Q: What surface does this nanobody cover on its target, a Streptococcus acetyltransferase?

Target: MTELEKMLAGHLYDASDPVLRQEREVARKQMANFNRELEPKKRSSILKEWLGQTGQDIYMEPHFVCDYGSNIYLGENFYANFNTTMLDVCEIHIGKNAMIGPNCQFLYL

Starting binder: QVQLVETGGGLVQAGGSLRLSCAASGNIFGVKLSGWYRQAPGKQRELVAAISKHGFANYADSVQGRFTISRDNAKNAVYLQMNSLTPEDTAVYFCNALYRGVDLGRGRDDYWGQGTQVTVSS

In silico complex, binder last:
Amino acid sequence: MTELEKMLAGHLYDASDPVLRQEREVARKQMANFNRELEPKKRSSILKEWLGQTGQDIYMEPHFVCDYGSNIYLGENFYANFNTTMLDVCEIHIGKNAMIGPNCQFLYL
Amino acid sequence: QVQLVETGGGLVQAGGSLRLSCAASGNIFGVKLSGWYRQAPGKQRELVAAISKHGFANYADSVQGRFTISRDNAKNAVYLQMNSLTPEDTAVYFCNALYRGVDLGRGRDDYWGQGTQVTVSS
């Protein structure tokens, strides 16, 4: 199993693995891009390119924080208000028509 | 509910090349194409190559430098370019996909294709 596969399966894994580190580096760049972007449609486009998968009509307010983004799956008509945190060391799957209030935290322990 | 289809296998002479393709269809939302495994007769299935969402790859030592994995996220496809093939590369090649979410009623699943035969003659 790769370290990514171990992480997603909930096994002990090496967080210093080059693939995991490189995916976190992508996430840091995309978080910065998302959180400084003022145009809502451009913010949604960043999520669609970055996240594991999304619906077409999705919306999120800044400031968004996560570990990878690539392990997050957002259903159709997703809406999130300010300051959402998603610690996606396991996959986070959110169904369609979800409405998330401000300061919501999705934490995997 | 998810179908993975491997293509591109066949018979090739040693030193030759093949390109394998894997495409996912059906209820694919949340399913992550992750890579390629292979199984030779009488042997355990082994990892060949894996690729992350943004294109970062791991390779088995036996194929490092000869094989290249890539993905096309728009097509939900993963590819394996196999160069400098040797008879030891003869196996059935399987693509693999994962679902590791905590979604109720779906659970954690590994998805496998039916496999494609690669035969390398000397």

A: It covers helical residues near the target's N-terminus, including Glu5, Leu8, Val19, Glu23 and Val26, and a patch of loops and strands around Gln53, Asn71, Tyr73 and Glu91. The binder's CDR1 lies by Tyr73, CDR2 by Glu23 and CDR3 by Glu91. Numbering is sequential along each chain, not by an antibody scheme. All structures and binding effects here are computed: plausible guesses, not measurements.

Q: What does Arg106Pro do to the binder?

A: Predicted binding is greatly reduced, so the starting design remains the incumbent. Arg106 in CDR3 has no lasting target contact, yet the variant cannot be placed reliably. The contacts do not explain this.

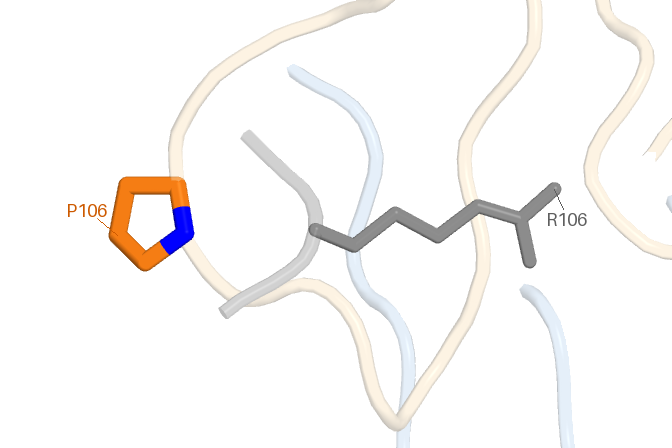
Arg106Pro is overlaid on the earlier pose, with the old side chain gray and the new orange; target residues, blue in close-ups, are too distant to appear. Each close-up shows one of several predicted models, with close polar atoms joined by dashes; a bond that most other predictions lack is treated as absent in the text.

Q: And Phe29Leu + Lys32Arg + Tyr99Phe + Arg100Met?

A: This variant comes out behind in the prediction and is dropped. In the incumbent, Phe29 rests against target Tyr73, Lys32 hydrogen-bonds to target Asn71, and Tyr99 and Arg100 meet target His93 and Glu91. The variant's placement is uncertain, and no single substitution can be blamed.

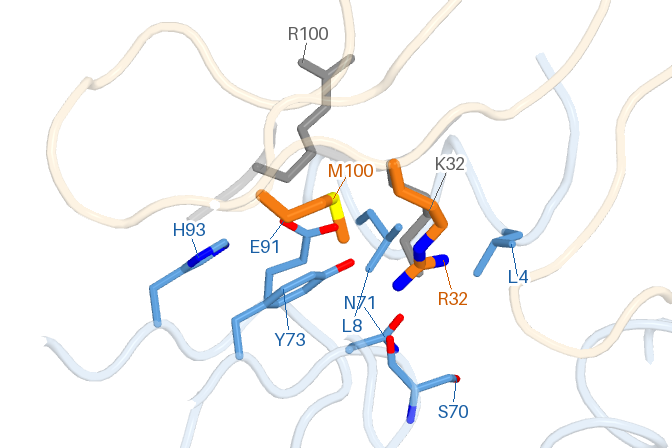
Arg100Met and Lys32Arg are overlaid on the earlier pose near target Leu8, Asn71, Tyr73 and Glu91.

Q: How does Val102Arg fare?

A: Predicted binding is essentially unchanged, and the incumbent stays. Neither side chain at this CDR3 position engages the target steadily, although the backbone of binder Ile28 gains a hydrogen bond to target Gln53.

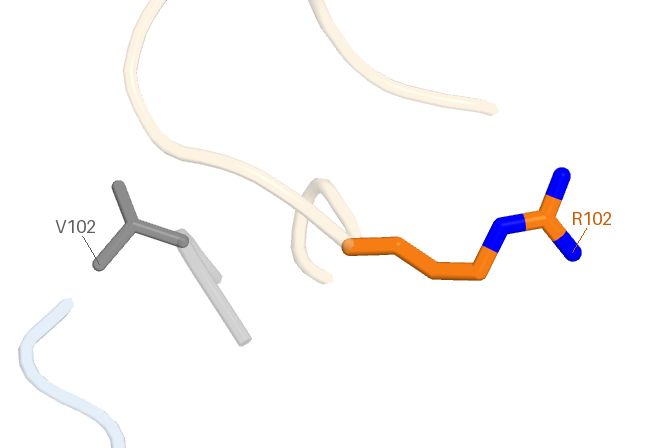
Val102Arg is shown with the old binder overlaid on the new pose and no target residue nearby.

Q: What about Gly30Asp + Leu33Glu + Ser52Thr?

A: These are expected to help, and the variant becomes the incumbent. In CDR1, Asp30 hydrogen-bonds to target Tyr73, replacing glycine's backbone bond to target Gln53. Leu33 has no steady partner, whereas Glu33 hydrogen-bonds to target Thr2 and lies against Leu4, despite the like charge of target Glu5 nearby. Thr52 in CDR2 preserves serine's hydroxyl and its bond to target Glu23. The new polar contacts may explain the gain, but the pose also shifts.

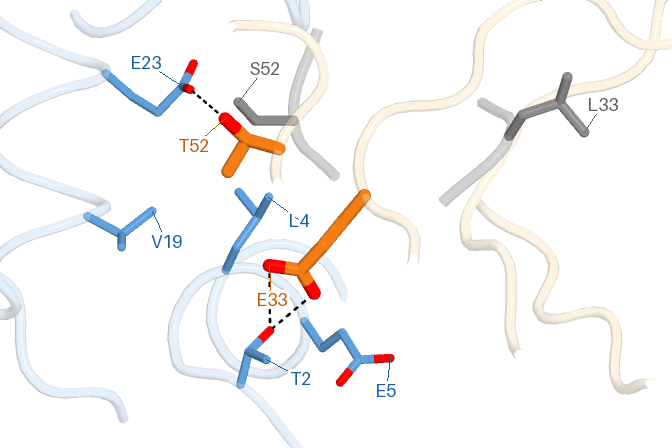
Ser52Thr and Leu33Glu appear with target Thr2, Leu4, Glu5 and Glu23.

Q: What comes of Phe29Trp + Asn58Ser + Asn96Pro + Gly107Trp?

A: Predicted binding is reduced, so none is kept. Trp29 loses phenylalanine's contacts with target Gln53 and Tyr73, and the shorter Ser58 only grazes target Val19. Pro96 and Trp107 give up faint contacts in CDR3. The binder shifts, and its framework Tyr37 loses a hydrogen bond to target Glu5.

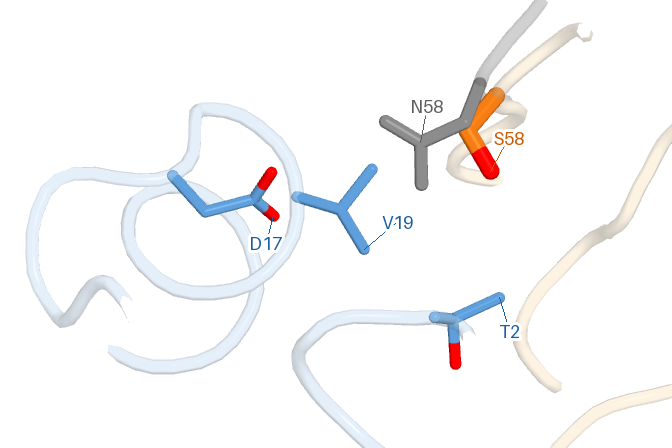
Asn58Ser appears beside target Thr2, Asp17 and Val19.

Q: And Lys32Thr + Glu33Tyr + Leu98Asn?

A: The variant falls far behind in the prediction and is discarded. The incumbent's Lys32 forms a salt bridge with target Glu91 and hydrogen-bonds to target Asn71, Tyr73 and the Ser70 backbone. Threonine is probably too short for that network, and lacks the charge. However, Glu33 and Leu98, which touch target Thr2 and Glu5 respectively, change too, and no dependable pose emerges.

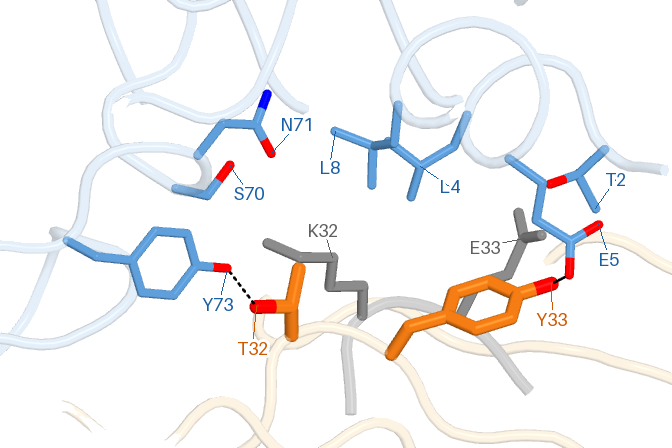
Lys32Thr and Glu33Tyr are shown with target Thr2, Glu5, Asn71 and Tyr73.

Q: What does Phe29Trp + Thr52Asn + His54Tyr do?

A: It is expected to hurt badly, and the incumbent holds. Binder Thr52 and His54 both hydrogen-bond to target Glu23, while Phe29 meets target Gln53 and Tyr73. Larger replacements may fit these sites poorly, but the variant's pose is too uncertain to tell.

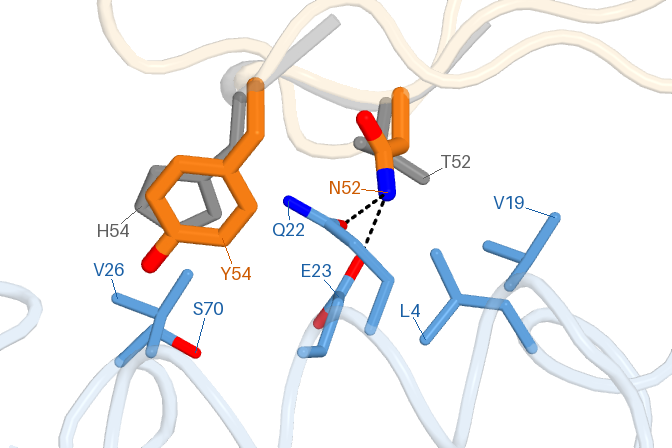
His54Tyr and Thr52Asn appear near target Val19, Glu23 and Val26.

Q: How about Arg108Val?

A: Predicted binding is improved, making this the incumbent. Arg108 in CDR3 leans on target Leu8; valine touches both Leu8 and target Glu91. A compact nonpolar side chain seems to suit this spot, even though binder Tyr37 loses its bond to target Glu5.

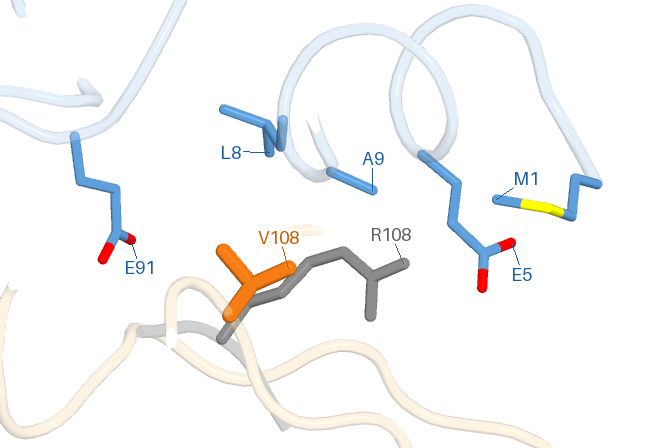
Arg108Val is shown with target Glu5, Leu8, Ala9 and Glu91.

Q: And Thr52Phe + Leu98Lys + Gly101Tyr?

A: Predicted binding drops sharply, so the set is rejected. In the incumbent, Thr52 bonds to target Glu23, Leu98 touches target Glu5, and the Gly101 backbone bonds to target Glu91. The variant has no reliable placement. Losing the hydroxyl at 52 or adding bulky rings could be responsible.

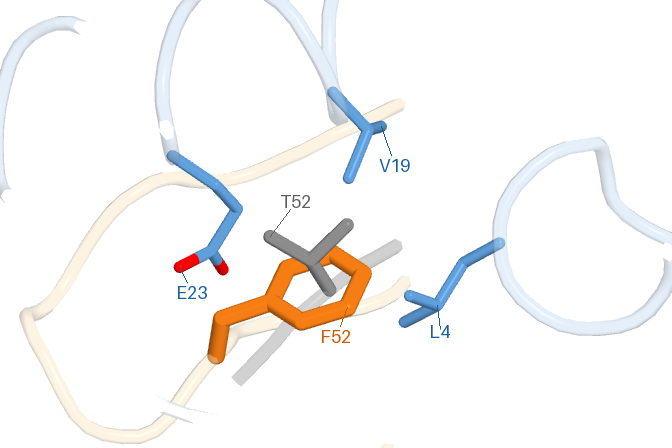
Thr52Phe appears with target Leu4, Val19 and Glu23.

Q: What happens with Asn58Thr + Arg100His + Asp109Arg + Asp110Asn?

A: This variant comes out ahead in the prediction and takes over as incumbent. Asp110 sits near the like-charged target Glu5, whereas neutral Asn110 hydrogen-bonds to it. His100 stays against target Tyr73 but lacks arginine's bonds to target Gln53 and His93. Thr58 only brushes target Val19, and position 109 has no steady partner either way. Relieving repulsion is a plausible cause, though no variant isolates it.

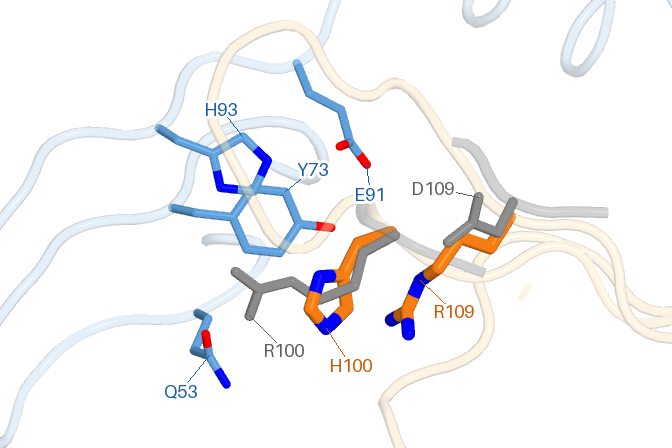
Arg100His and Asp109Arg are shown with target Gln53, Tyr73, Glu91 and His93.

Q: What about Lys32Val + Thr52Asn + Val108Ile?

A: These are expected to hurt greatly and are not kept. Val32 touches target Leu4 but loses lysine's whole polar network, the likeliest cost. Asn52 still bonds to target Glu23, though less snugly seated, and Ile108 trades target Glu91 for Ala9.

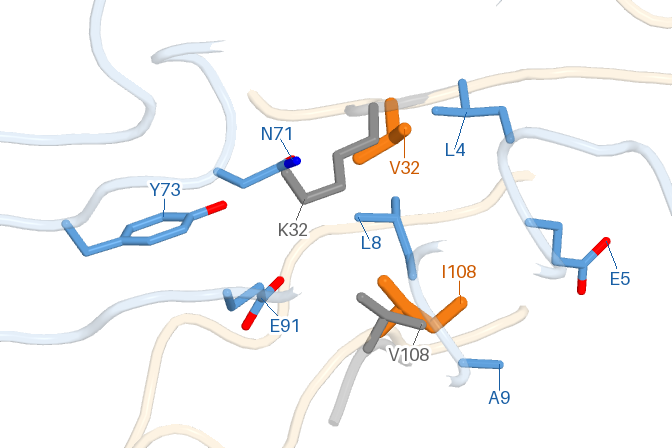
Lys32Val and Val108Ile appear among target Leu4, Leu8, Ala9 and Glu91.

Q: And Lys53Ser + Val102Arg + Arg106Pro?

A: The prediction is about level, leaving the incumbent in place. None of the old residues holds the target steadily, and Arg102 merely skims target Gln53. Binder Phe29 and Asp30 gain contacts with target Tyr73, perhaps offsetting the lost salt bridge from Lys32 to target Glu91. Pro106 is tolerated in this setting.

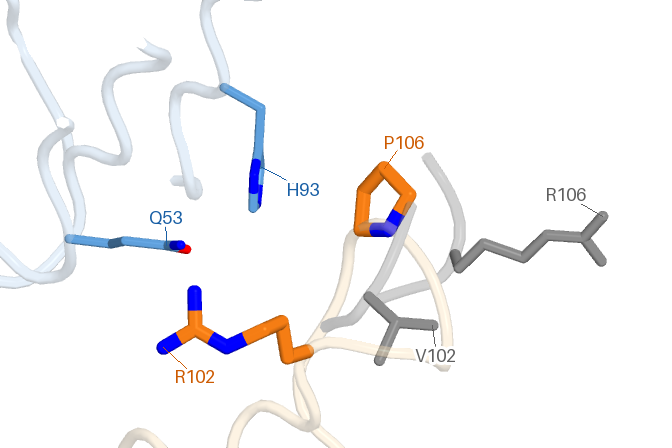
Val102Arg and Arg106Pro appear with target Gln53 and His93, the old binder overlaid on the new pose.

Q: How does Thr52Gly + Phe56Tyr + Ala57Gly + Asn110Ser fare?

A: It lands far behind in the prediction, and the incumbent stays. Gly52 and Ser110 lose the hydrogen bonds to target Glu23 and Glu5. Phe56 spans target Val19, Gln22, Glu23 and Val26, while Tyr56 meets Pro18 and Gln22; position 57 remains marginal. New backbone bonds from CDR2 to target Glu23 apparently cannot compensate.

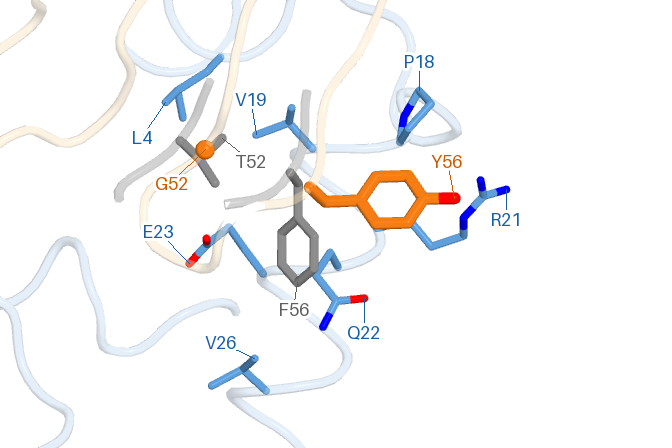
Phe56Tyr and Thr52Gly are shown against target Pro18, Val19, Gln22, Glu23 and Val26.

Q: What of Lys32Leu + Gly101Trp + Asn110Lys?

A: Predicted binding is reduced, and the variant is set aside. Lys110 gains a salt bridge to target Glu5, but Leu32 cannot make lysine's polar bonds, and Trp101 loses the backbone bond to target Glu91. Those losses probably outweigh the gain.

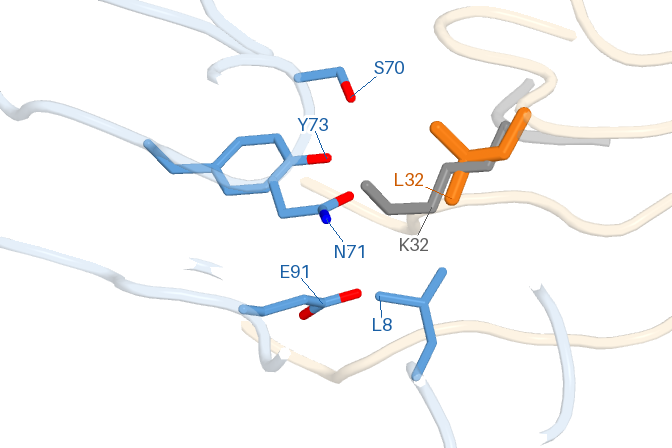
Lys32Leu appears with target Ser70, Asn71, Tyr73 and Glu91.

Q: And Lys53Ser + Gly101Asp + Leu104Glu + Arg106Pro?

A: Predicted binding is roughly unchanged, so nothing carries forward. Pro106 settles against target His93, while Ser53, Asp101 and Glu104 have no steady partners. Binder positions 32, 101 and 108 lose contacts with target Glu91, possibly balanced by Phe29 and Asp30 engaging target Gln53 and Tyr73.

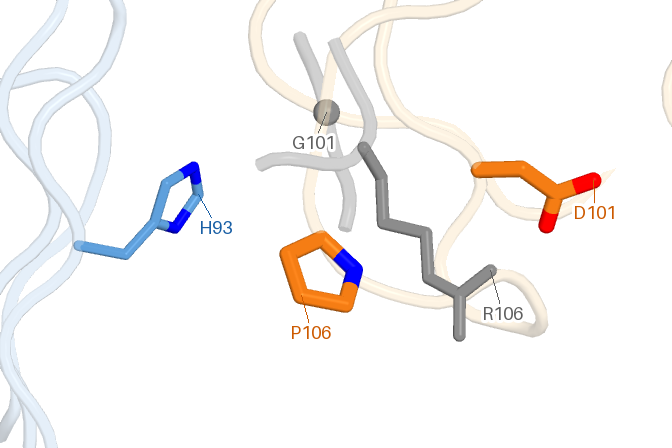
Arg106Pro and Gly101Asp appear with target His93, the old binder overlaid on the new pose.

Q: What does Tyr99Ala + Leu104Glu + Arg106Pro do?

A: It is expected to help, and becomes the incumbent. These CDR3 positions have no firm target contact before or after. Elsewhere, Phe29 gains target Gln53 and Asp30 gains target Gly52 and Tyr73, while Gly101 loses its bond to target Glu91 and Val108 leaves target Leu8. An indirect effect through loop shape is possible, but the contacts do not settle it.

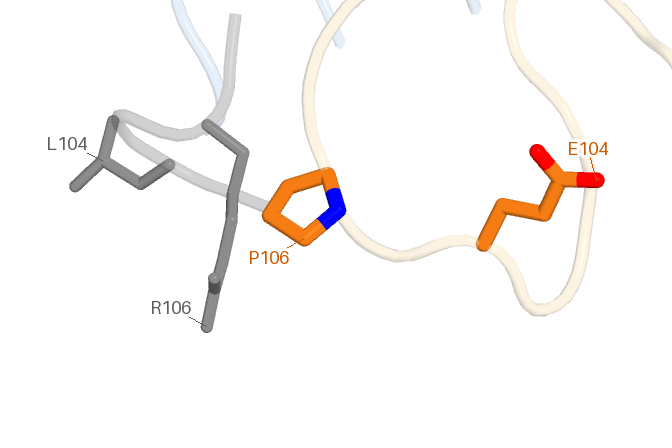
Arg106Pro and Leu104Glu are shown with the old binder overlaid on the new pose and no target residue in range.

Q: How about Phe29Met + Phe56Leu + Gly107Ala?

A: This comes out behind in the prediction and is not adopted. Met29 retains contact with target Gln53, Ala107 loses a faint touch on target Glu91, and Leu56 no longer reaches target Val26. Reduced coverage of that helix may be the cost.

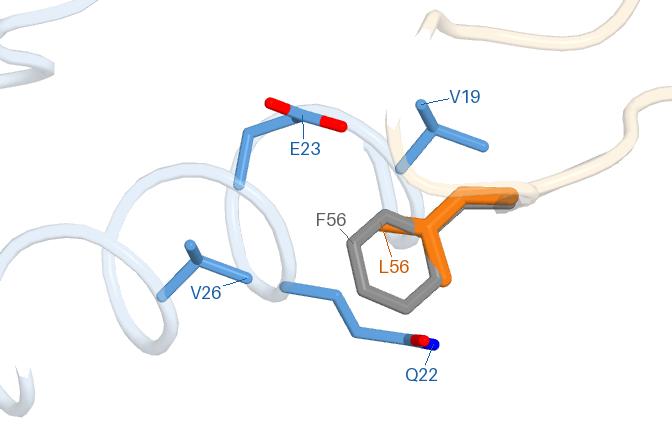
Phe56Leu appears against target Val19, Gln22, Glu23 and Val26.

Q: Which design is best overall?

A: The incumbent, carrying Gly30Asp + Leu33Glu + Ser52Thr + Asn58Thr + Tyr99Ala + Arg100His + Leu104Glu + Arg106Pro + Arg108Val + Asp109Arg + Asp110Asn. It comes out far ahead of the start in the prediction, with a confidently modelled interface.

Final binder: QVQLVETGGGLVQAGGSLRLSCAASGNIFDVKESGWYRQAPGKQRELVAAITKHGFATYADSVQGRFTISRDNAKNAVYLQMNSLTPEDTAVYFCNALAHGVDEGPGVRNYWGQGTQVTVSS

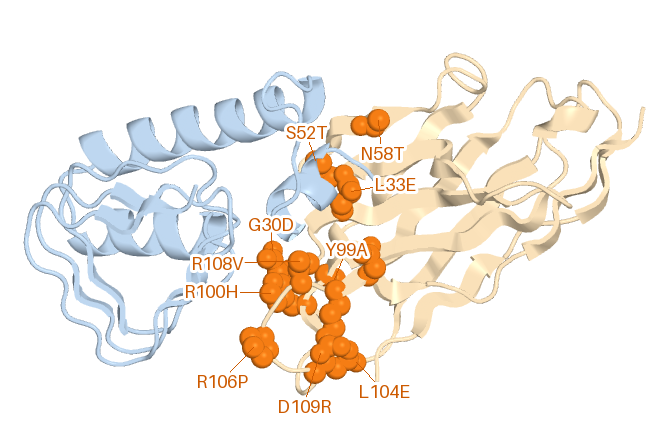
The final complex shows the target pale blue and the binder pale orange, with side chains that differ from the start as orange spheres.

Q: What does this target want from a binder?

A: The predictions favor partners for its glutamates. Binder Lys32 supplies a long, positive side chain that reaches target Glu91 and the polar groups around Asn71. A small hydroxyl residue at binder position 52, alongside His54, serves target Glu23, and neutral Asn110 suits target Glu5.

They also favor close nonpolar contact: Phe56 across the target helix from Val19 to Val26, Leu98 against target Glu5, and compact Val108 by target Glu91, the only improvement traced to a single substitution. Around these, binder Asp30 and His100 hydrogen-bond to target Tyr73, Glu33 bonds to target Thr2, and Phe29 rests on target Gln53.

The predictions argue against replacing binder Lys32 or Phe56, or removing the hydroxyl at 52, although those changes always come with other substitutions. Pro106 calls for caution: alone it is expected to hurt the starting design badly, yet it is part of the best one.